The target is a helix-turn-helix domain-containing protein from Eubacteriales.

Target sequence: MSMTQEKMYMNVDDVCAVLGVSKAFAYKIIKGYNEELKERGFLVIPGKISTKFLAEKIYGMKVEE

Starting antibody Fv, with heavy (HC) and light (LC) chains each numbered sequentially: VH: QVQLVQSGAEVKKPGASVKVSCKASGYTFTDFWIHWVRQAPGQGLEWMGYIDPGDGDTKYAQNFQDRVTMTRDTSISTAYMELSRLRSDDTAVYYCARLEVFSLGQPFLYWGQGTTVTVSS VL: DIVMSQSPSSLSASVGDRVTITCKSSQSLYFSSFKVNLLAWYQQKPGKSPKLLIYWASRRASGVPDRFSGSGSGTDFTLTISSLQPEDFATYYCQQSYSGYTFGQGTKLEIK

In silico complex, binder last:
């Protein structure tokens, strides 16, 4: 899915496109990771996930400086 | 183990339709897109489209848009690809494939064994 | 659509040779948010399904021998086999997943 415009947050369709997963599974992924972020004291947007956090969790990369 | 097992070879006449099945096992069928890719004899790989088996949504490659229908039956973890108005140049091996979720870039890690479709008069 | 061009279309080589196959895309495949190139390489033997070798341009898939390596960035990519083995005679395909899914036309590697 990655286009000329890259997002700081991904919605369910973005997650589907990046991972090749169903909408239902994408929502589970977003919910699970956002629960982790909330436990760590971060503000989350319901139904969206930080692009950076997703990259770190799924691909094992540190996207941060 | 993730497995994709396809239906057997088909021989068809021009103008007919063919429906190929792909039965998934070893994972939650409704969680991952199923893609279809074909390969004409002596030719390369050509992506045809995918289905989201959770809700049945599809996306088709432009040159198949008017002839392909992808469906699924979640009760038996099976995806289907139907190609209508067959021509002799539709003779090919048809594969179903699934992406690997742990790799950005969505490489096709899991492939069915292929289904040979021969279109001849 | 992103066009993928491979070269050469075929080549003959001997066991032990170093082999290089190139792939060019019509647009950059670099995904800056994840700092990876969305390019994969596949091996296909006659009568068999394709097998993933390389993803993210340079990462080997599980179980792939280390004589296979990928390199490149942006629009220019290379698959290298450092010491050709008898089981490596096959057709090799690159594939982009930056926008849609497009394969190169293939490179057939034959024994001399």

All structures and binding outcomes here are predictions from computer models of the complex, not measurements.

Problem: HC F32 rests against target V21 and F25, while HC L99 grazes target G20. Is HC F32Y + HC L99M neutral for predicted binding?

Solution: No, it's beneficial, and this mutant becomes the template, the design that further substitutions build on. The tyrosine keeps both contacts, and the methionine brushes target V18, L19 and G20. Its flexible chain may follow this surface better, though either substitution could be responsible.

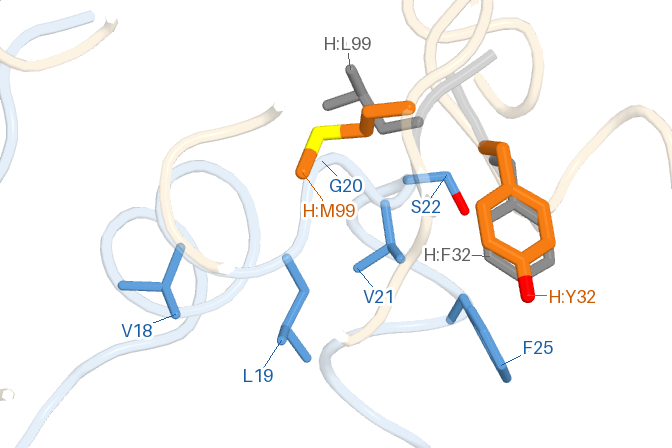
HC F32Y + HC L99M beside target V18 to S22 and F25, with old side chains gray, new ones orange and target residues blue. Dashes in these pictures mark polar contacts in a single prediction; only those that persist from model to model count as bonds in the text.

Problem: HC D31 touches target F25 and shares a backbone hydrogen bond with S22, while HC D55 forms a salt bridge with target K23. With HC D31S + HC D55S, is binding tightened or loosened?

Solution: Loosened, by the look of the model, so the template stays. No reliable pose emerges. Removing two acids near a lysine may matter, but that is conjecture.

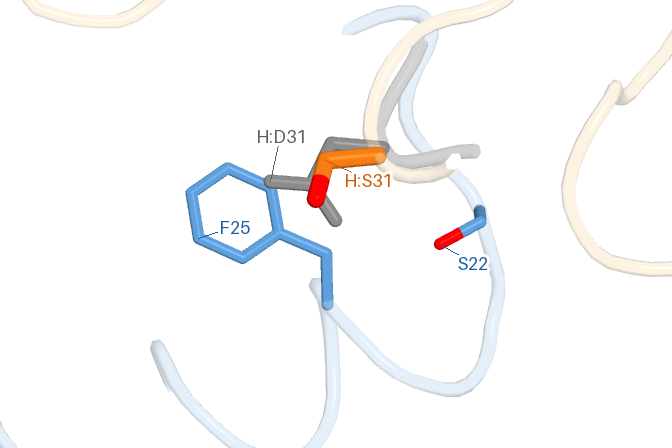
HC D31S with target S22 and F25.

Problem: LC F34 nestles among target M10, V18, L54, A55 and I58, and LC L38 touches target M3. Weaker or stronger: the binder with LC F34R + LC L38I?

Solution: Much weaker in prediction, and the binder cannot be placed with confidence. Arginine is the likelier culprit, since burying a charge among nonpolar side chains is costly.

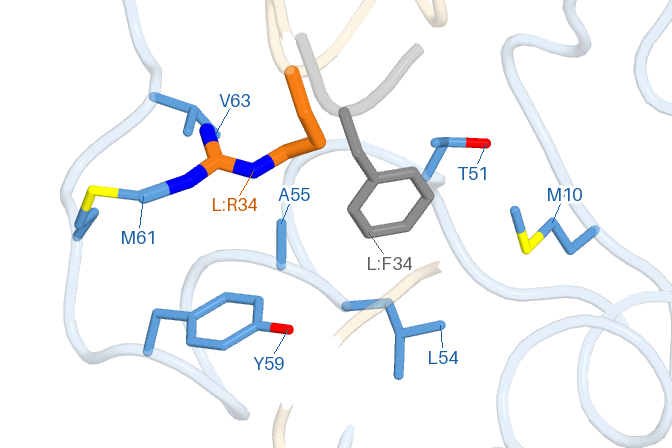
LC F34R near target M10, L54, A55 and Y59.

Problem: HC K59 lies against target M1, and LC S32 hydrogen-bonds to target Q5. Is HC K59W + LC S32N a neutral change?

Solution: No, it's predicted to be detrimental. The tryptophan only skims target M1, and the asparagine leans on target E6 instead of bonding to Q5. LC F31 gains target V18, but HC D55 and HC D57 lose their salt bridges to target K23. The lost polar contacts may outweigh the new packing.

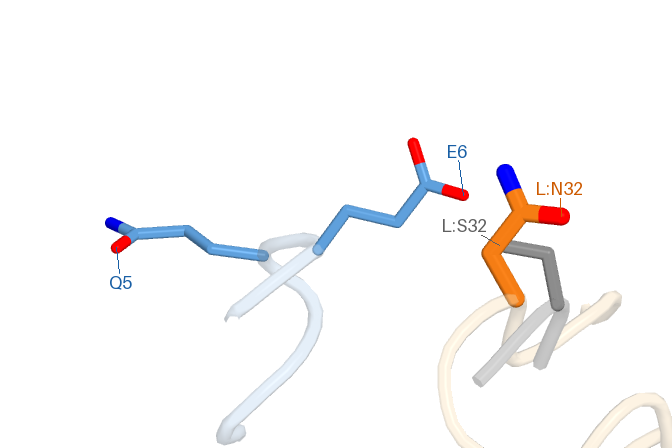
LC S32N with target Q5 and E6.

Problem: HC V101 touches target L19, HC P107 has no lasting contact, and LC S33 hydrogen-bonds to the backbone of target E6. Does HC V101A + HC P107G + LC S33D tighten or loosen binding?

Solution: It tightens predicted binding, and all three join the template. The alanine keeps target L19, the glycine makes no steady contact, and the aspartate meets target M10 and T51. HC F102 now settles onto target L19, F25 and I29, although both salt bridges to target K23 disappear. A smaller neighbor and a freer loop may let that ring fit.

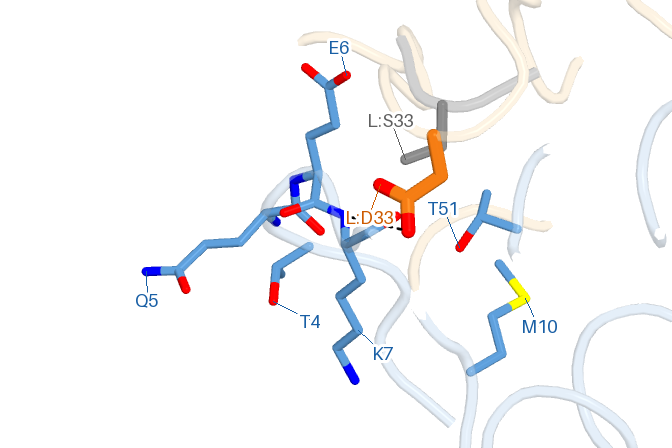
LC S33D near target E6, K7, M10 and T51.

Problem: LC F34 now contacts target M10, V18, T51, L54, A55 and I58, while LC S99 has no steady partner. Is the binder weaker or stronger with LC F34I + LC S99H?

Solution: Far weaker, the model predicts. The isoleucine retains only target V18 and A55, and the histidine finds no partner. Being hydrophobic seems insufficient here without the ring's breadth.

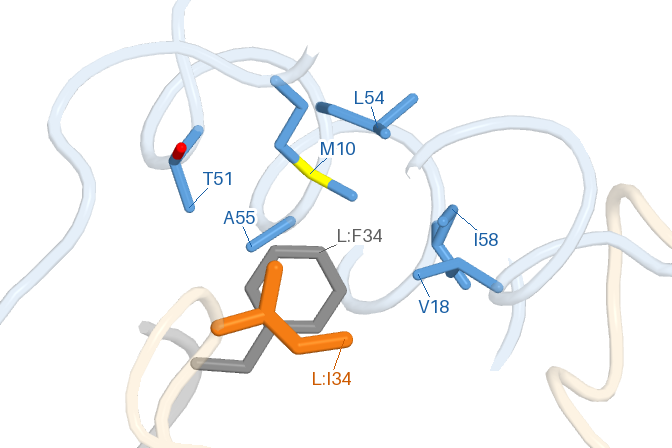
LC F34I among target M10, V18, T51, L54, A55 and I58.

Problem: HC F102 covers target L19, F25, I29 and I58, whereas LC Y98 makes no consistent contact. Is HC F102I + LC Y98L neutral?

Solution: No, it hurts computed binding. The isoleucine merely grazes target Y33, and the leucine remains unengaged. A shorter, branched side chain probably cannot fill the ring's hydrophobic site.

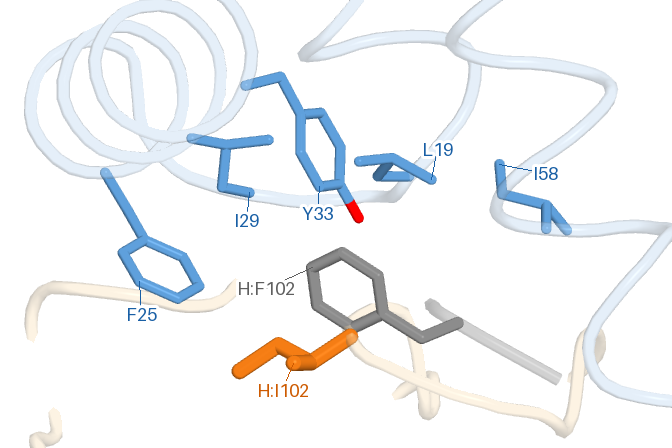
HC F102I with target L19, F25, I29, Y33 and I58.

Problem: HC S103 skims target I58, and LC F31 sits against target M10 and V18. With HC S103I + LC F31L, is binding tightened or loosened?

Solution: Greatly loosened, in the model. The isoleucine just reaches target K62, and the leucine target M3. The salt bridges to target K23 return, but HC M99, HC A101 and HC F102 lose target G20, L19 and I29, respectively. Charge pairing apparently cannot replace that packing.

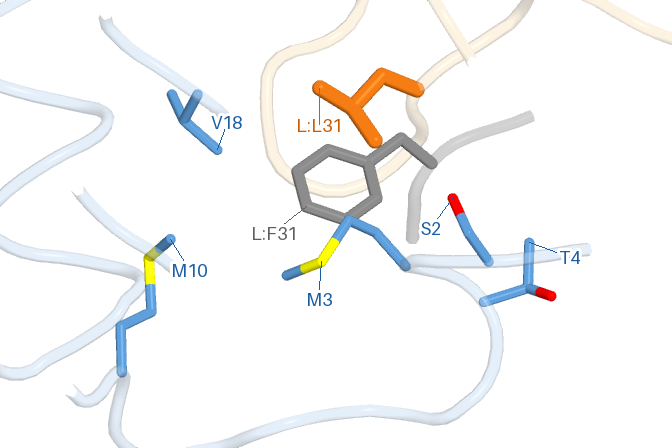
LC F31L near target M3, M10 and V18.

Problem: LC F31 and LC F34 share target M10 and V18, and the latter also spans the target helix from T51 to I58. Weaker or stronger: LC F31V + LC F34V?

Solution: Much weaker by prediction, with no trustworthy pose to inspect. Two valines are probably too small to cover what two rings do.

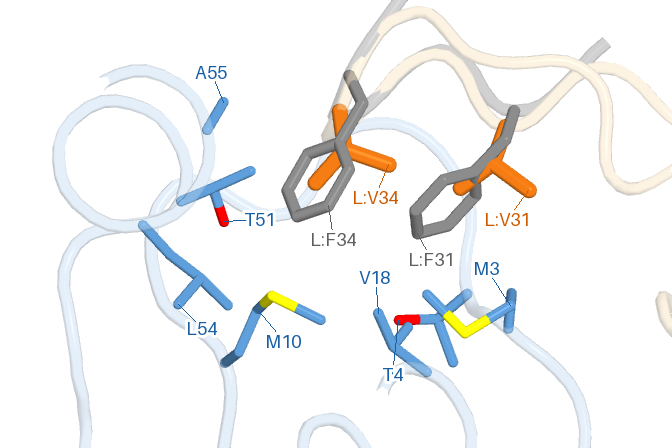
LC F31V + LC F34V near target M10, V18, L54 and A55.

Problem: Neither HC L109 nor LC S99 touches the target consistently. Is HC L109Y + LC S99D neutral as far as binding goes?

Solution: No, it's predicted to be beneficial, and both substitutions enter the template. Neither new residue engages the target steadily, so the contacts do not explain the gain.

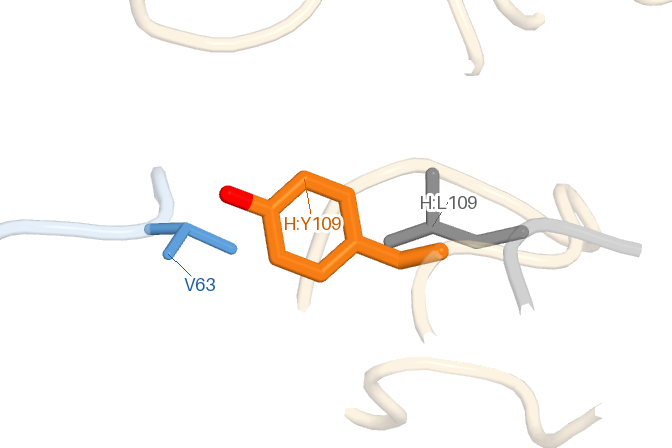
HC L109Y with target V63.

Problem: HC A101 touches target L19, HC S103 now lacks a steady contact, and LC R59 rests on and hydrogen-bonds to target Y59. Does HC A101L + HC S103G + LC R59N tighten or loosen binding?

Solution: It loosens modeled binding. The leucine reaches target L19, F25 and I58, the glycine skims I58 and Y59, and the asparagine disengages. HC Q106 picks up a bond to target Y59, but HC F102 loses target F25 and I29. The leucine may crowd out that ring, and losing the arginine may add to the cost.

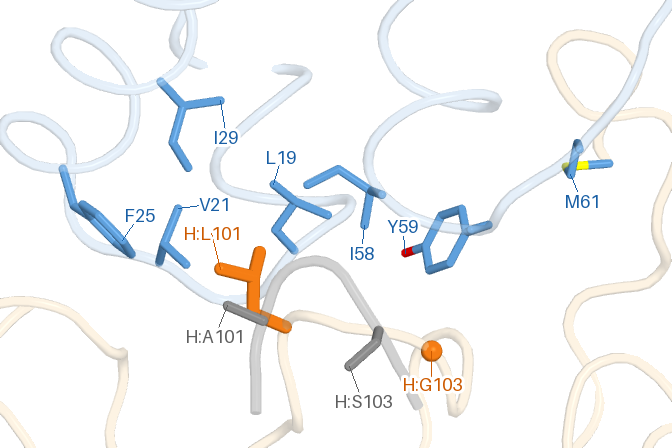
HC A101L + HC S103G near target L19, F25, I29, I58 and Y59.

Problem: HC D52 touches target S22 and hydrogen-bonds to the K23 backbone, while HC M99 brushes target A17 through G20. Weaker or stronger: the binder with HC D52N + HC M99N?

Solution: Far weaker, as computed. HC N52 only grazes target V21 and S22, and LC D33 loses target M10, although HC N99 bonds to the backbone of target L19 and G20. Those new bonds may not repay the cost of stripping water from an amide, or replace the aspartate's hold.

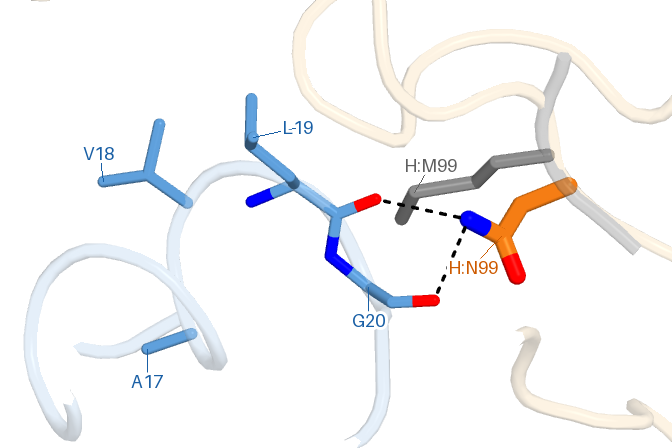
HC M99N beside target A17, V18, L19 and G20.

Problem: HC F102 lies on target L19, F25 and I29, HC L104 has no stable contact, and HC G105 skims target V18. Is HC F102M + HC L104Y + HC G105V neutral?

Solution: No, the predicted effect is detrimental. The methionine keeps only target L19, the tyrosine meets target Y59 and G60, and the valine has no steady partner. The added contacts seem a poor trade for the phenylalanine's.

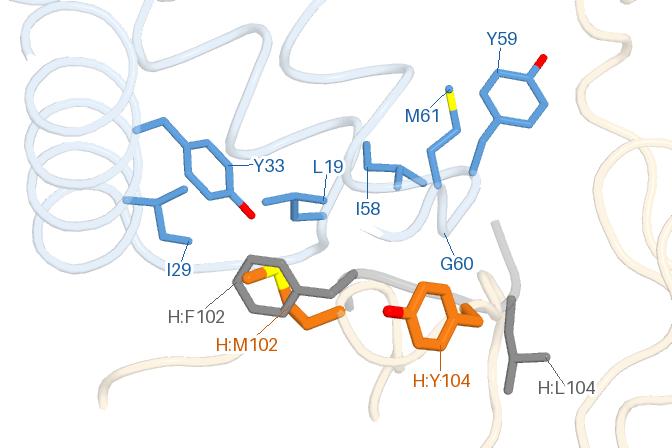
HC F102M + HC L104Y near target L19, I29, Y59 and G60.

Problem: HC A101 sits against target L19, while HC E100 and HC Y109 make no lasting contact. With HC E100W + HC A101R + HC Y109L, is binding tightened or loosened?

Solution: Sharply loosened in prediction, with no dependable pose. Arginine probably suits the alanine's hydrophobic spot poorly, but the bulky tryptophan and the return to leucine could also contribute.

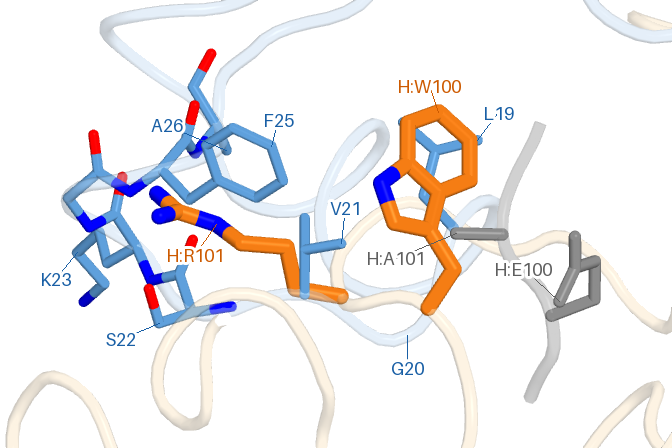
HC E100W + HC A101R, laid onto the template's pose, near target L19 to A26.

Problem: HC Y32 rests against target V21 and F25, and HC Q106 hydrogen-bonds to the backbone of target V18. Weaker or stronger: HC Y32I + HC Q106P?

Solution: Much weaker, the model suggests. The isoleucine only brushes target G20 to S22 and F25, and proline cannot donate the glutamine's hydrogen bond. LC F31 and LC D33 also lose target M10, so the disturbance may spread across the interface.

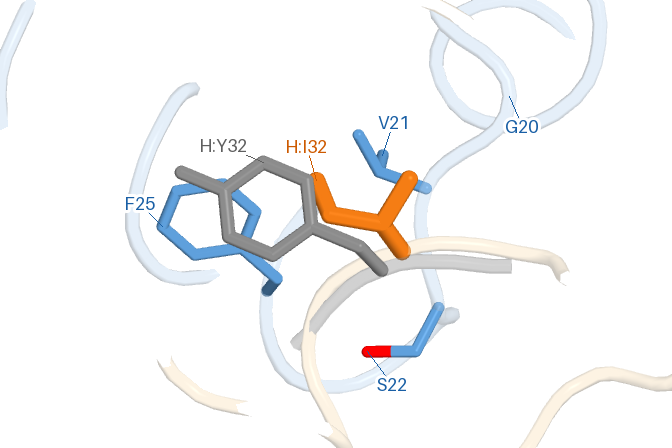
HC Y32I with target G20, V21, S22 and F25.

Problem: HC S103 has no steady partner, and LC W56 lies across target I58 and Y59. Is HC S103M + LC W56V a neutral change?

Solution: No, it's expected to be detrimental. The valine holds only target Y59, which LC Y55 now also touches, and the methionine grazes target I58. Tryptophan's broad face probably covers this pair better.

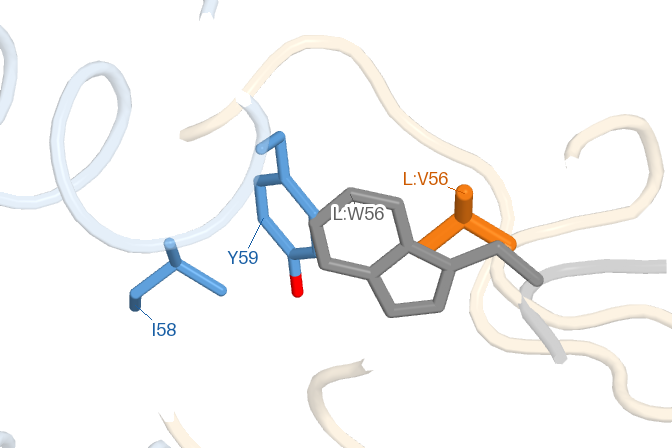
LC W56V with target I58 and Y59.

Problem: HC G54 lightly touches target S22, and HC M99 skims target A17 through G20. Does HC G54S + HC M99F tighten or loosen binding?

Solution: It loosens predicted binding greatly. The serine still grazes target S22, the phenylalanine presses on target L19, and LC D33 gains target K7. However, HC D52 loses its bond to target K23, and HC F102 loses target F25 and I29. The rigid new ring may wedge these neighbors out of place.

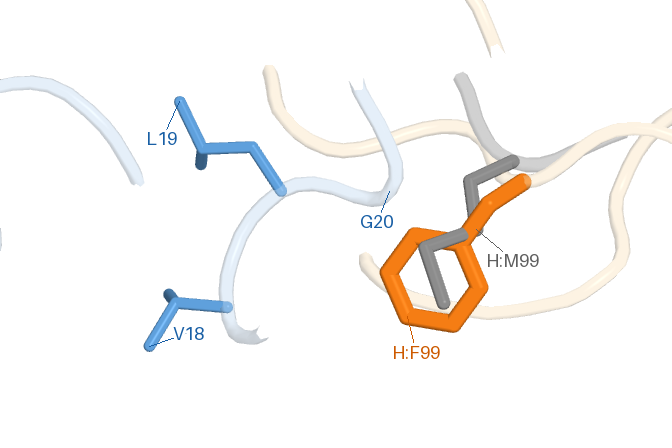
HC M99F near target V18, L19 and G20, with the old binder laid onto the new pose.

The best design overall carries HC F32Y + HC L99M + HC V101A + HC P107G + HC L109Y + LC S33D + LC S99D. It is predicted to bind far better than the starting Fv, with a confidently modeled interface.

Final sequence: VH: QVQLVQSGAEVKKPGASVKVSCKASGYTFTDYWIHWVRQAPGQGLEWMGYIDPGDGDTKYAQNFQDRVTMTRDTSISTAYMELSRLRSDDTAVYYCARMEAFSLGQGFYYWGQGTTVTVSS VL: DIVMSQSPSSLSASVGDRVTITCKSSQSLYFSDFKVNLLAWYQQKPGKSPKLLIYWASRRASGVPDRFSGSGSGTDFTLTISSLQPEDFATYYCQQSYDGYTFGQGTKLEIK

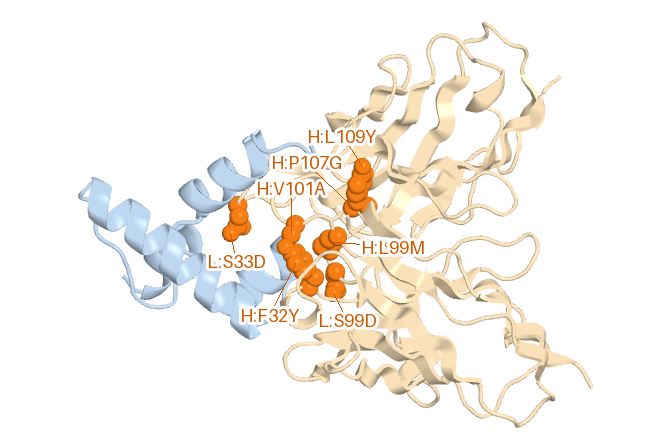
The final complex, with the target pale blue, the binder pale orange and side chains that differ from the start as orange spheres.

The predictions favor broad aromatic side chains on this target's hydrophobic surfaces. LC F34 spans target M10, V18 and the T51 to I58 helix, with LC F31 beside it. HC F102 covers target L19, F25 and I29, HC Y32 meets target V21 and F25, and LC W56 lies on target I58 and Y59. Every mutant that makes one of these positions nonaromatic fares worse, although none tests a substitution alone.

They also favor keeping hydrogen bonds around the target's V18 to K23 stretch, mostly to its backbone, from HC T30, HC D31, HC W33, HC D52 and HC Q106, along with the bond from LC R59 to target Y59. The salt bridges to target K23 appear dispensable when packing improves.

Near target L19, the models prefer flexible HC M99 and small HC A101, which seem to leave room for HC F102. They argue against crowding that ring, shrinking the interface aromatics, or putting arginine in place of LC F34 or HC A101.